# A nanobody against a Streptomycetaceae tail assembly chaperone

Target, a tail assembly chaperone from Streptomycetaceae: MTTLDFANLKAEAERKHAGKGMPFIAKSGKKVRLRRIEALPGGDLKTVLALLDLVQSEKVSNEKRIDAMSALLVAVASDKKAMRESVDALPLEQAMVVVERWMEGAAPGEASA

Starting nanobody (VHH): QVQLQESGGGLVQPGGSLRLSCAASGRTFSSYAMSWFRQAPGKEREFVAVASRLSGLTFYADSVQGRFTVSRDDAKNTVYLQMNSLKPEDTAVYYCAILEVDPDLRFSEYWGQGTQVTVSA

Structure prediction before any mutation:
């Protein structure tokens, strides 16, 4: 029987979500996992929920959209530094491709509709 | 200034259904996702579902996937949570929330007062 402590709870969550999410090869060559919403810690979850519509808004400048896309991708990334460096090197259209692919994997029921 | 009002909670037997509503006032919701969270006694508040406005995207926690459905009626500034096949583990206070960031990356949180859902024989 597993004792309820933080390390055990975190290890159980990591096993539950192992192999899930979207793999991404960072600019550095490191493998980064773009995690599914249910695998996010609460602060990262709130960040993602707040950004969902802003990243797709046509009412804001491209500069602010790339900032929002960068914030979302860093929030879902297993390695935030590697992810930040990668997104900082991408033009808007390519950052949008990464976000869109992550969204397709994060919402399978909605994507089928 | 934003106000959120949940309704539709109650007592239901296992296997039953409830439909929760969250009506928003104070401003237009056209650009913002609406989320459902829940909190059982002695536990942390946990994510349940989110309905995006602009992308049409929904996400669900694993524990409710396939049983709960979130939807929106934007003309009424209202989000719904249809809860089917309810289990005792779904017993909680359910909150709706708007979690937003403006284009200058300023974060805001708006929460309703909550509605109690109790699943008991």
């Amino acid at each position: 029987m597993t004792t309820l402590d933080f390390a055990n709870l975190k290890a159980e969550a990591e096993r539950k979500h192992a192999g899930k999410g979207m793999p991404f090869i960072a600019k550095s060559g490191k493998k980064v996992r773009l995690r599914r919403i249910e695998a996010l810690p609460g602060g990262d979850l709130k960040t993602v929920l707040a950004l969902l519509d802003l990243v797709q808004s046509e009412k804001v400048s491209n500069e602010k959209r790339i900032d929002a896309m960068s914030a979302l991708l860093v929030a879902v990334a297993s390695d935030k530094k590697a992810m930040r460096e990668s997104v900082d090197a991408l033009p808007l259209e390519q950052a949008m491709v990464v976000v869109e692919r992550w969204m397709e994997g994060a919402a399978p029921g909605e994507a089928s509709a | 200034q934003v106000q959120l009002q949940e309704s539709g909670g109650g007592l239901v037997q296992p296997g039953g259904s409830l439909r929760l509503s969250c009506a928003a006032s104070g401003r237009t919701f056209s650009s913002y996702a609406m989320s459902w969270f829940r909190q059982a006694p002695g536990k942390e508040r946990e994510f349940v579902a989110v309905a995006s406005r602009l992308s049409g995207l929904t996400f669900y926690a694993d524990s409710v996937q396939g049983r709960f459905t979130v939807s929106r009626d934007d003309a009424k500034n209202t989000v719904y949570l249809q809860m089917n096949s309810l289990k005792p583990e779904d017993t909680a206070v359910y909150y709706c929330a708007i979690l937003e960031v403006d284009p200058d990356l300023r974060f805001s949180e708006y929460w309703g007062q909550g509605t109690q859902v109790t699943v008991s024989a």

The site is largely helical. Target I37, L45, L49 and L52 form a hydrophobic surface, which the binder covers with framework F37 and F47 and with CDR2. Target D53 accepts hydrogen bonds from CDR1 and CDR2, while CDR3 forms salt bridges with target K46 and K64. Numbering is sequential along each chain and follows no antibody scheme.

All structures here are modeled, so every effect on binding is a prediction rather than a measurement. Each trial edits the best design so far, called the parent.

## Trial 1: S35Q/P103K

Relative to the parent, S35Q/P103K is predicted to strongly disfavor complex formation. In the parent, binder S35 in CDR1 grazes target L49, and P103 in CDR3 rests against target V60 and K64. The variant cannot be placed reliably. Glutamine may crowd the interface, or lysine may repel K64; the pair cannot tell us which.

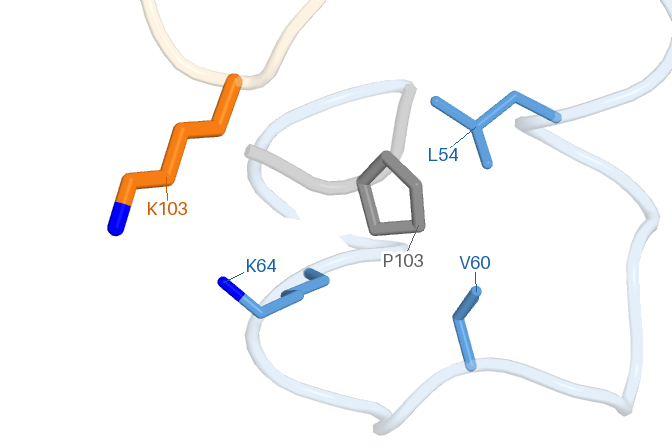
P103K overlaid on the parent's pose near target L54, V60 and K64, with the old side chain gray, the new one orange and target residues blue. Only one of the repeated predictions is pictured each time, with dashes for its possible hydrogen bonds; the text goes by what most predictions agree on, which may be fewer bonds.

## Trial 2: L54K

What L54K does to predicted binding is leave it about as it is. Binder L54 in CDR2 lies against target D53 and S57 and hydrogen-bonds to D53 through its backbone. Lysine contacts target Q56 instead, apparently an even exchange. The parent stays.

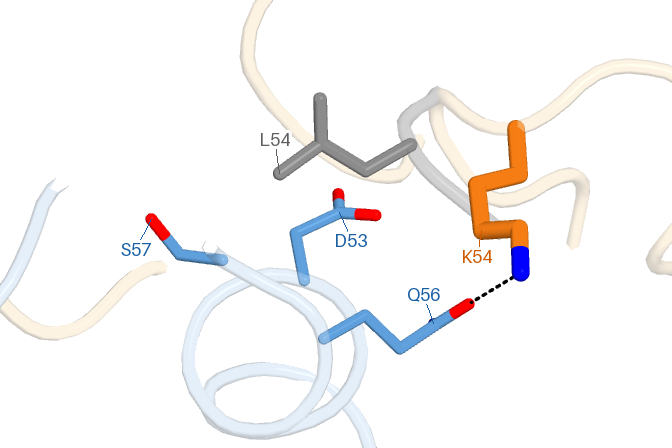
L54K beside target D53, Q56 and S57.

## Trial 3: L99G

The L99G variant is dropped, as it is predicted to bind far worse. Binder L99 in CDR3 sits against target K46, L49 and A50, and with glycine no dependable pose emerges. Removing the side chain probably leaves a hydrophobic gap and may loosen the loop.

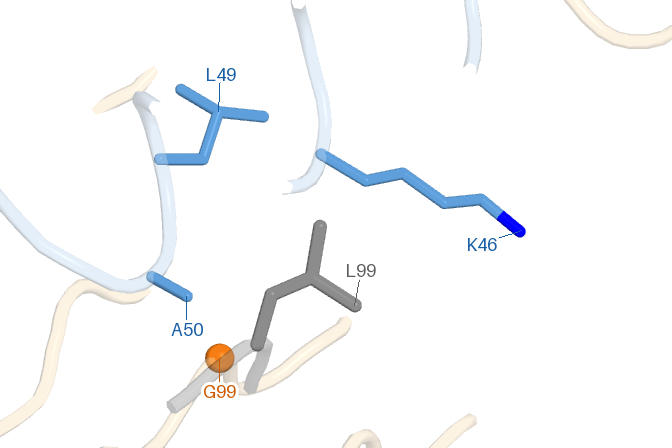
L99G overlaid on the parent's pose near target K46, L49 and A50.

## Trial 4: S55M/L105V

When introduced into this binder, S55M/L105V impairs predicted binding. Binder S55 in CDR2 lightly touches target D53 and Q56, while L105 in CDR3 contacts target D67. The variant's pose is uncertain, so either added bulk beside polar residues or a shorter reach from CDR3 could be responsible.

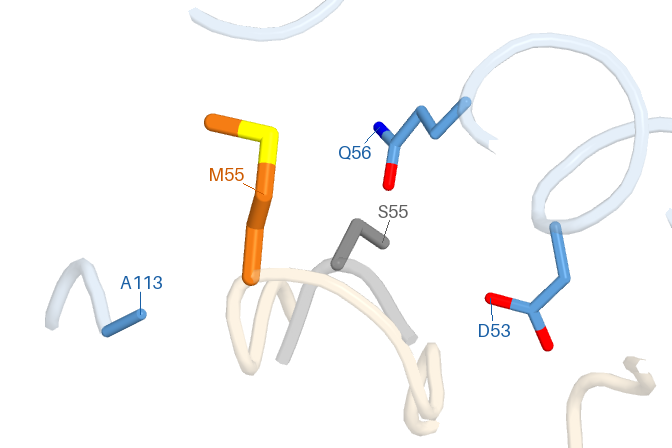
S55M beside target D53, Q56 and A113.

## Trial 5: S52M

For S52M, the computed result is a large loss of binding relative to the parent. Binder S52 in CDR2 hydrogen-bonds to target D53, and the variant finds no convincing pose. Methionine has no hydroxyl to offer the carboxylate and probably needs more room than is available.

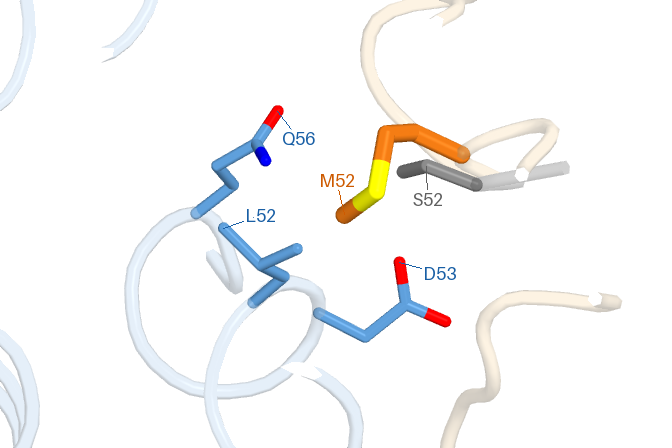
S52M beside target L52, D53 and Q56.

## Trial 6: P103F

P103F appears to have little effect on modeled binding and is not kept. Like proline, phenylalanine lies against target V60, but a backbone hydrogen bond replaces the packing with target K64. Elsewhere, binder D62 gains a salt bridge to target R36, without evident benefit overall.

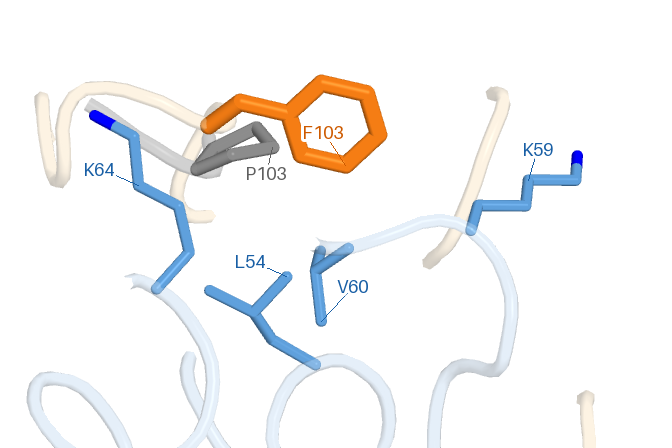
P103F beside target L54, K59, V60 and K64.

## Trial 7: P103D

Relative to the parent, P103D seems to leave predicted complex formation about unchanged. Aspartate trades proline's packing for a salt bridge to target K64, but neighboring binder D104 loses its own bridge to that lysine. K64 merely changes partners, which may explain the tie. The parent stays.

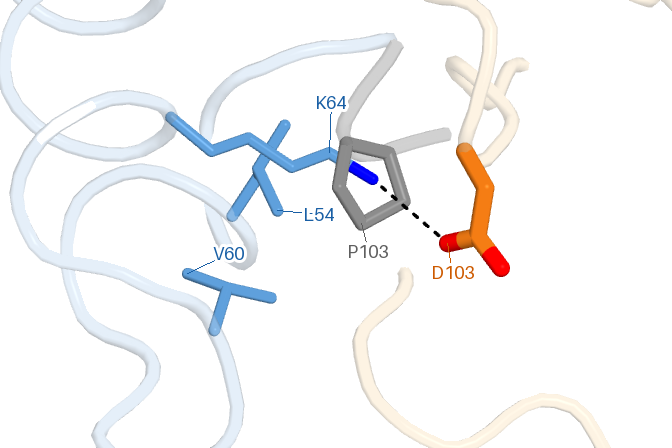
P103D beside target L54, V60 and K64.

## Trial 8: S35R/P103L

What S35R/P103L does to predicted binding is weaken it greatly. No reliable pose shows what replaces the old contacts with target L49, V60 and K64. Binder position 103 has tolerated both phenylalanine and aspartate, so suspicion falls on the long, charged arginine near hydrophobic L49, although neither edit is isolated.

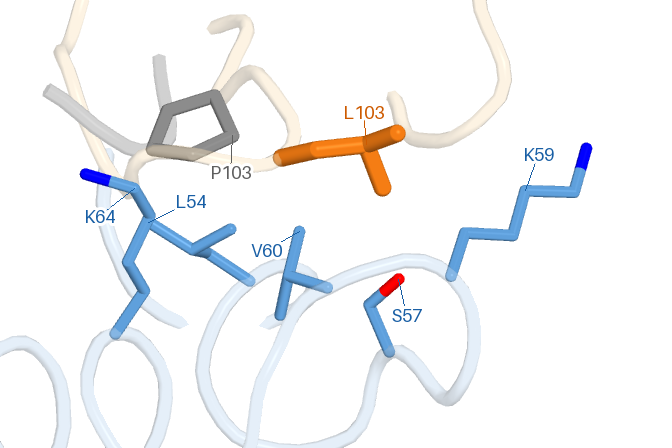
P103L overlaid on the parent's pose near target L54, S57, K59, V60 and K64.

## Trial 9: R53K/L54K

The R53K/L54K variant brings no clear predicted gain or loss and is set aside. Both CDR2 positions keep their backbone hydrogen bonds to target D53. Binder K54 shifts its packing to target Q56 and hydrogen-bonds to that residue's backbone. Gripping D53 through the main chain plausibly leaves these side chains some freedom.

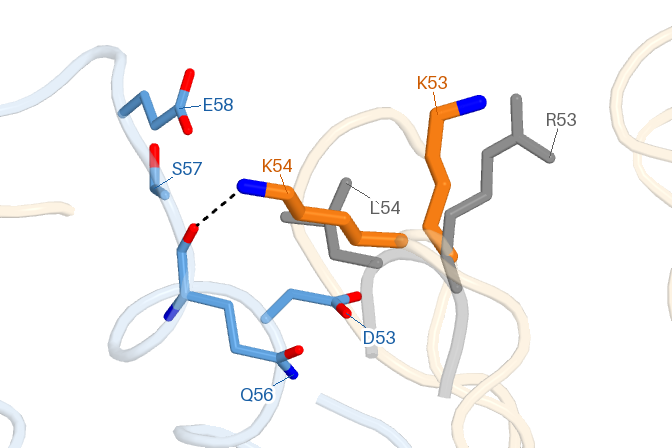
R53K/L54K beside target D53, Q56, S57 and E58.

## Trial 10: L99F/P103D

When introduced together, L99F/P103D improves predicted binding, and this variant becomes the parent. Binder F99 meets target K46, L49 and A50 as leucine did, while D103 again takes over the bridge to target K64 from D104. Binder Y60 also gains contact with target G109.

Because P103D alone made little difference, L99F probably supplies the gain. Glycine, leucine and phenylalanine together suggest that this helix face rewards fuller hydrophobic coverage.

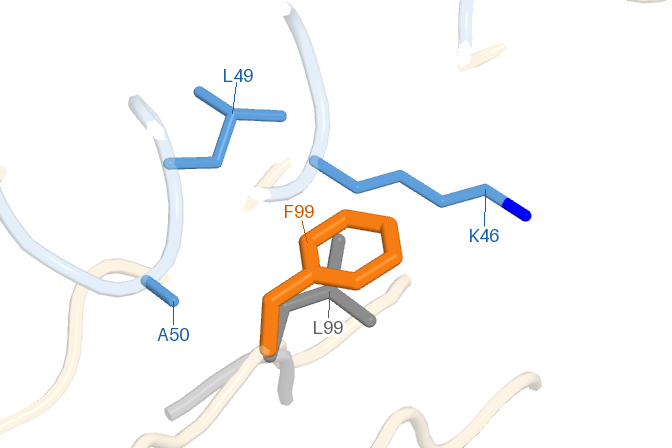
L99F beside target K46, L49 and A50.

## Trial 11: Y32K/S35W

For Y32K/S35W, the computed result is a large loss of binding. In the parent, these CDR1 residues only brush the target, Y32 at D53 and S35 at L49. The variant has no trustworthy pose. Every enlargement of binder S35 has accompanied a steep loss, suggesting limited space, though always alongside another edit.

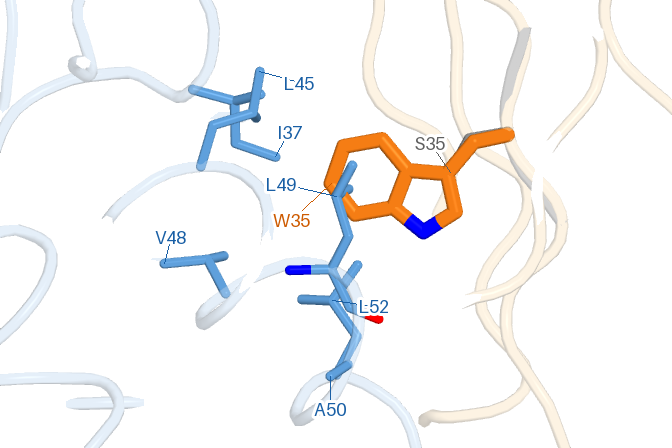
S35W overlaid on the parent's pose near target I37, L45, V48, L49, A50 and L52.

## Trial 12: Y32L

Y32L appears to have little effect on predicted binding, and the parent stays. Leucine, like tyrosine, makes only glancing contact with target D53. The ring thus seems dispensable, which points toward S35W in the previous trial without clearing Y32K.

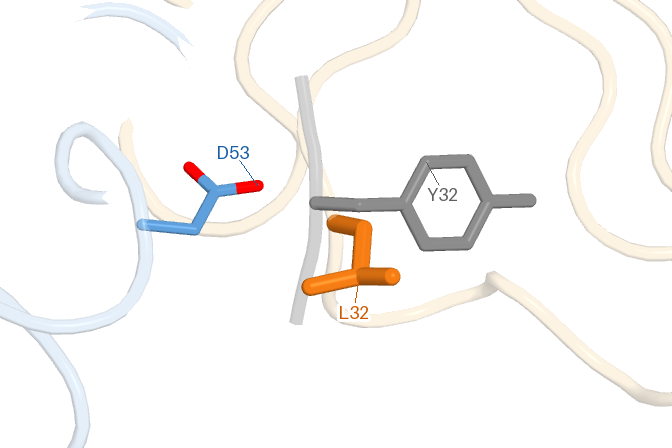
Y32L beside target D53.

## Trial 13: V50L

Relative to the parent, V50L is predicted to disfavor complex formation. Either side chain at this CDR2 position contacts target L49 and L52, although binder L57 loses touch with target E110. The contacts do not clearly explain the loss; the longer leucine may nudge the loop out of place.

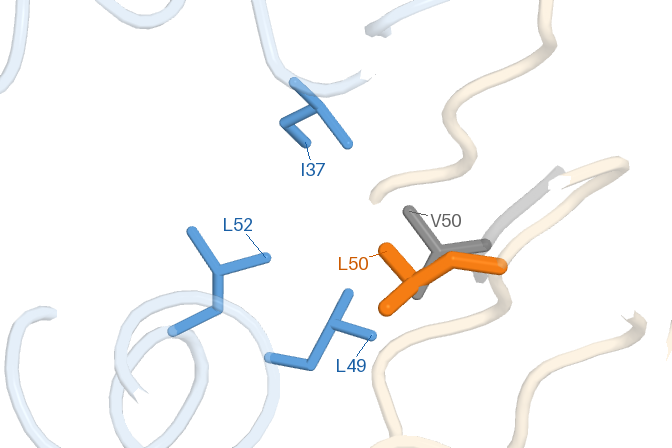
V50L beside target I37, L49 and L52.

## Trial 14: F59E

What F59E does to predicted binding is strengthen it, and the edit is carried forward. Binder F59 in CDR2 lies against target I37, L52, M103, A106 and A107. Glutamate keeps only I37 of these, but hydrogen-bonds to its backbone and forms a salt bridge with target R36. Binder F47 and D62 also gain contacts with target E38. Well-matched polar interactions seem to outweigh the surrendered hydrophobic packing.

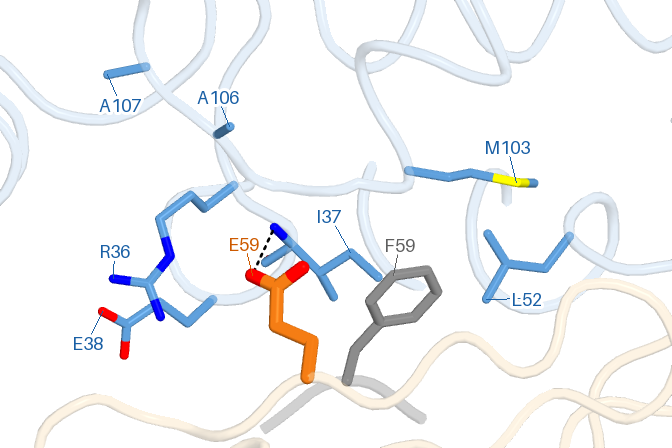
F59E beside target R36, I37, E38, L52, M103, A106 and A107.

## Trial 15: L57F

The L57F variant is kept as the new parent, as it is predicted to bind better. Binder L57 in CDR2 leans only on target M103, whereas phenylalanine reaches target I37, L52, W102, M103, A106 and A107. This is largely the surface that binder F59 vacated. The ring probably restores hydrophobic burial while E59 retains its polar partners.

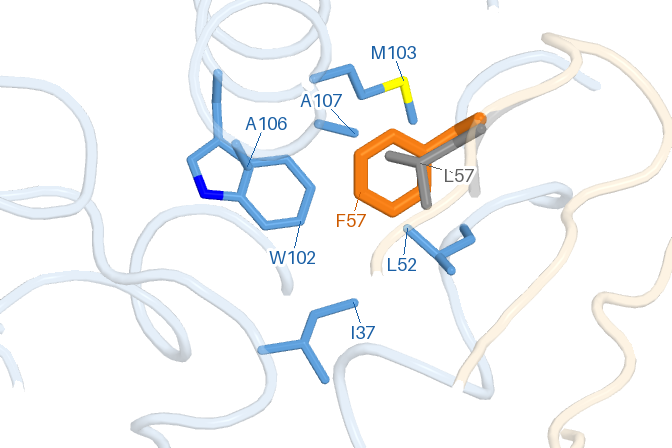
L57F beside target I37, L52, W102, M103, A106 and A107.

## Trial 16: F57I

When introduced into this parent, F57I severely impairs predicted binding. Isoleucine retains only target M103 from the ring's contacts, and binder Y60 and D62 lose backbone hydrogen bonds to target R36 and E38, respectively. New bonds from binder S55 to target D53 do not compensate. As with leucine, an aliphatic side chain seems to lack the reach and shape to fill this patch.

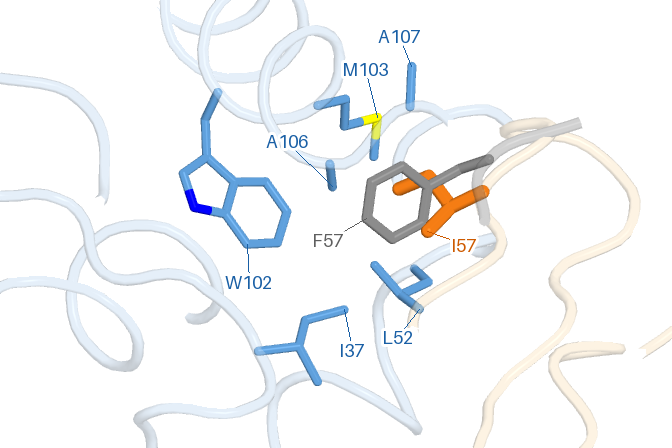
F57I beside target I37, L52, W102, M103, A106 and A107.

## Trial 17: E59I

For E59I, the computed result is a large loss of binding relative to the parent. Isoleucine touches target I37 and A106 but cannot reproduce glutamate's salt bridge to target R36 or its hydrogen bonds to the backbone of I37 and E38. Binder F57 also loses contact with I37. With the hydrophobic patch already occupied, a nonpolar residue here probably offers little in return for the carboxylate.

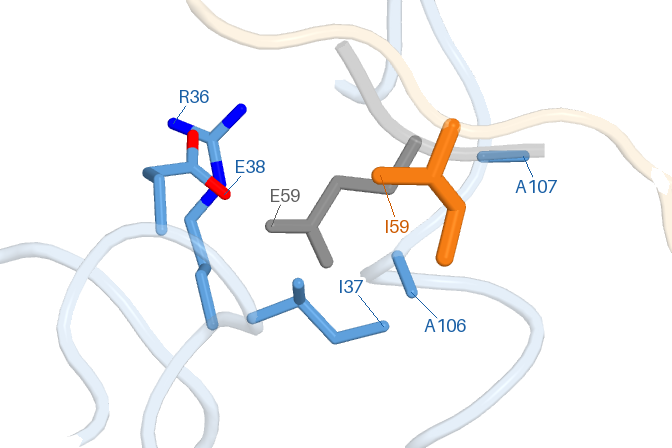
E59I beside target R36, I37, E38, A106 and A107.

## The resulting design: L57F/F59E/L99F/P103D

The best design overall: QVQLQESGGGLVQPGGSLRLSCAASGRTFSSYAMSWFRQAPGKEREFVAVASRLSGFTEYADSVQGRFTVSRDDAKNTVYLQMNSLKPEDTAVYYCAIFEVDDDLRFSEYWGQGTQVTVSA

It is predicted to bind far better than the starting nanobody, with moderate confidence in the modeled interface.

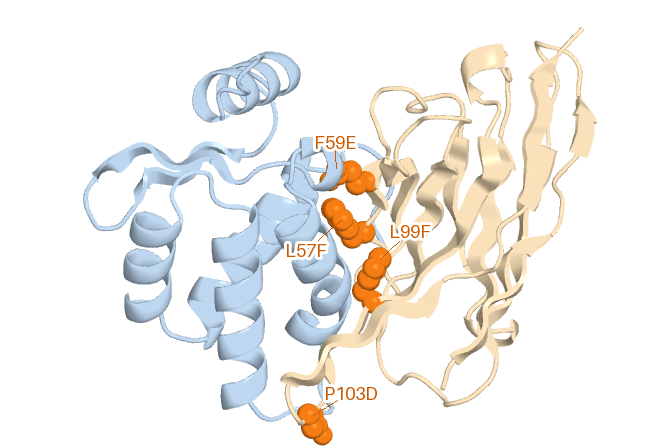
The whole final complex, with the target pale blue, the binder pale orange and the side chains of L57F/F59E/L99F/P103D as orange spheres.

## What this target wants from a binder

The predictions favor aromatic rings on the target's nonpolar helix faces: binder F57 in the patch around target L52, W102 and M103, and binder F99 over target K46, L49 and A50. Binder F37, F47 and a compact V50 complete the hydrophobic cover.

They also favor specific polar partners, notably glutamate at binder 59 for target R36 and the adjoining backbone. Target D53 is held mainly by the CDR1 and CDR2 backbone, and acidic CDR3 residues pair with target K46 and K64. Binder positions 32, 53, 54 and 103 tolerate some variation, and D103 shows no benefit on its own.

The models argue against stripping the side chain from binder 99, putting aliphatic residues in place of F57 or E59, and enlarging V50 or S52. Less certainly, they favor keeping S35 small.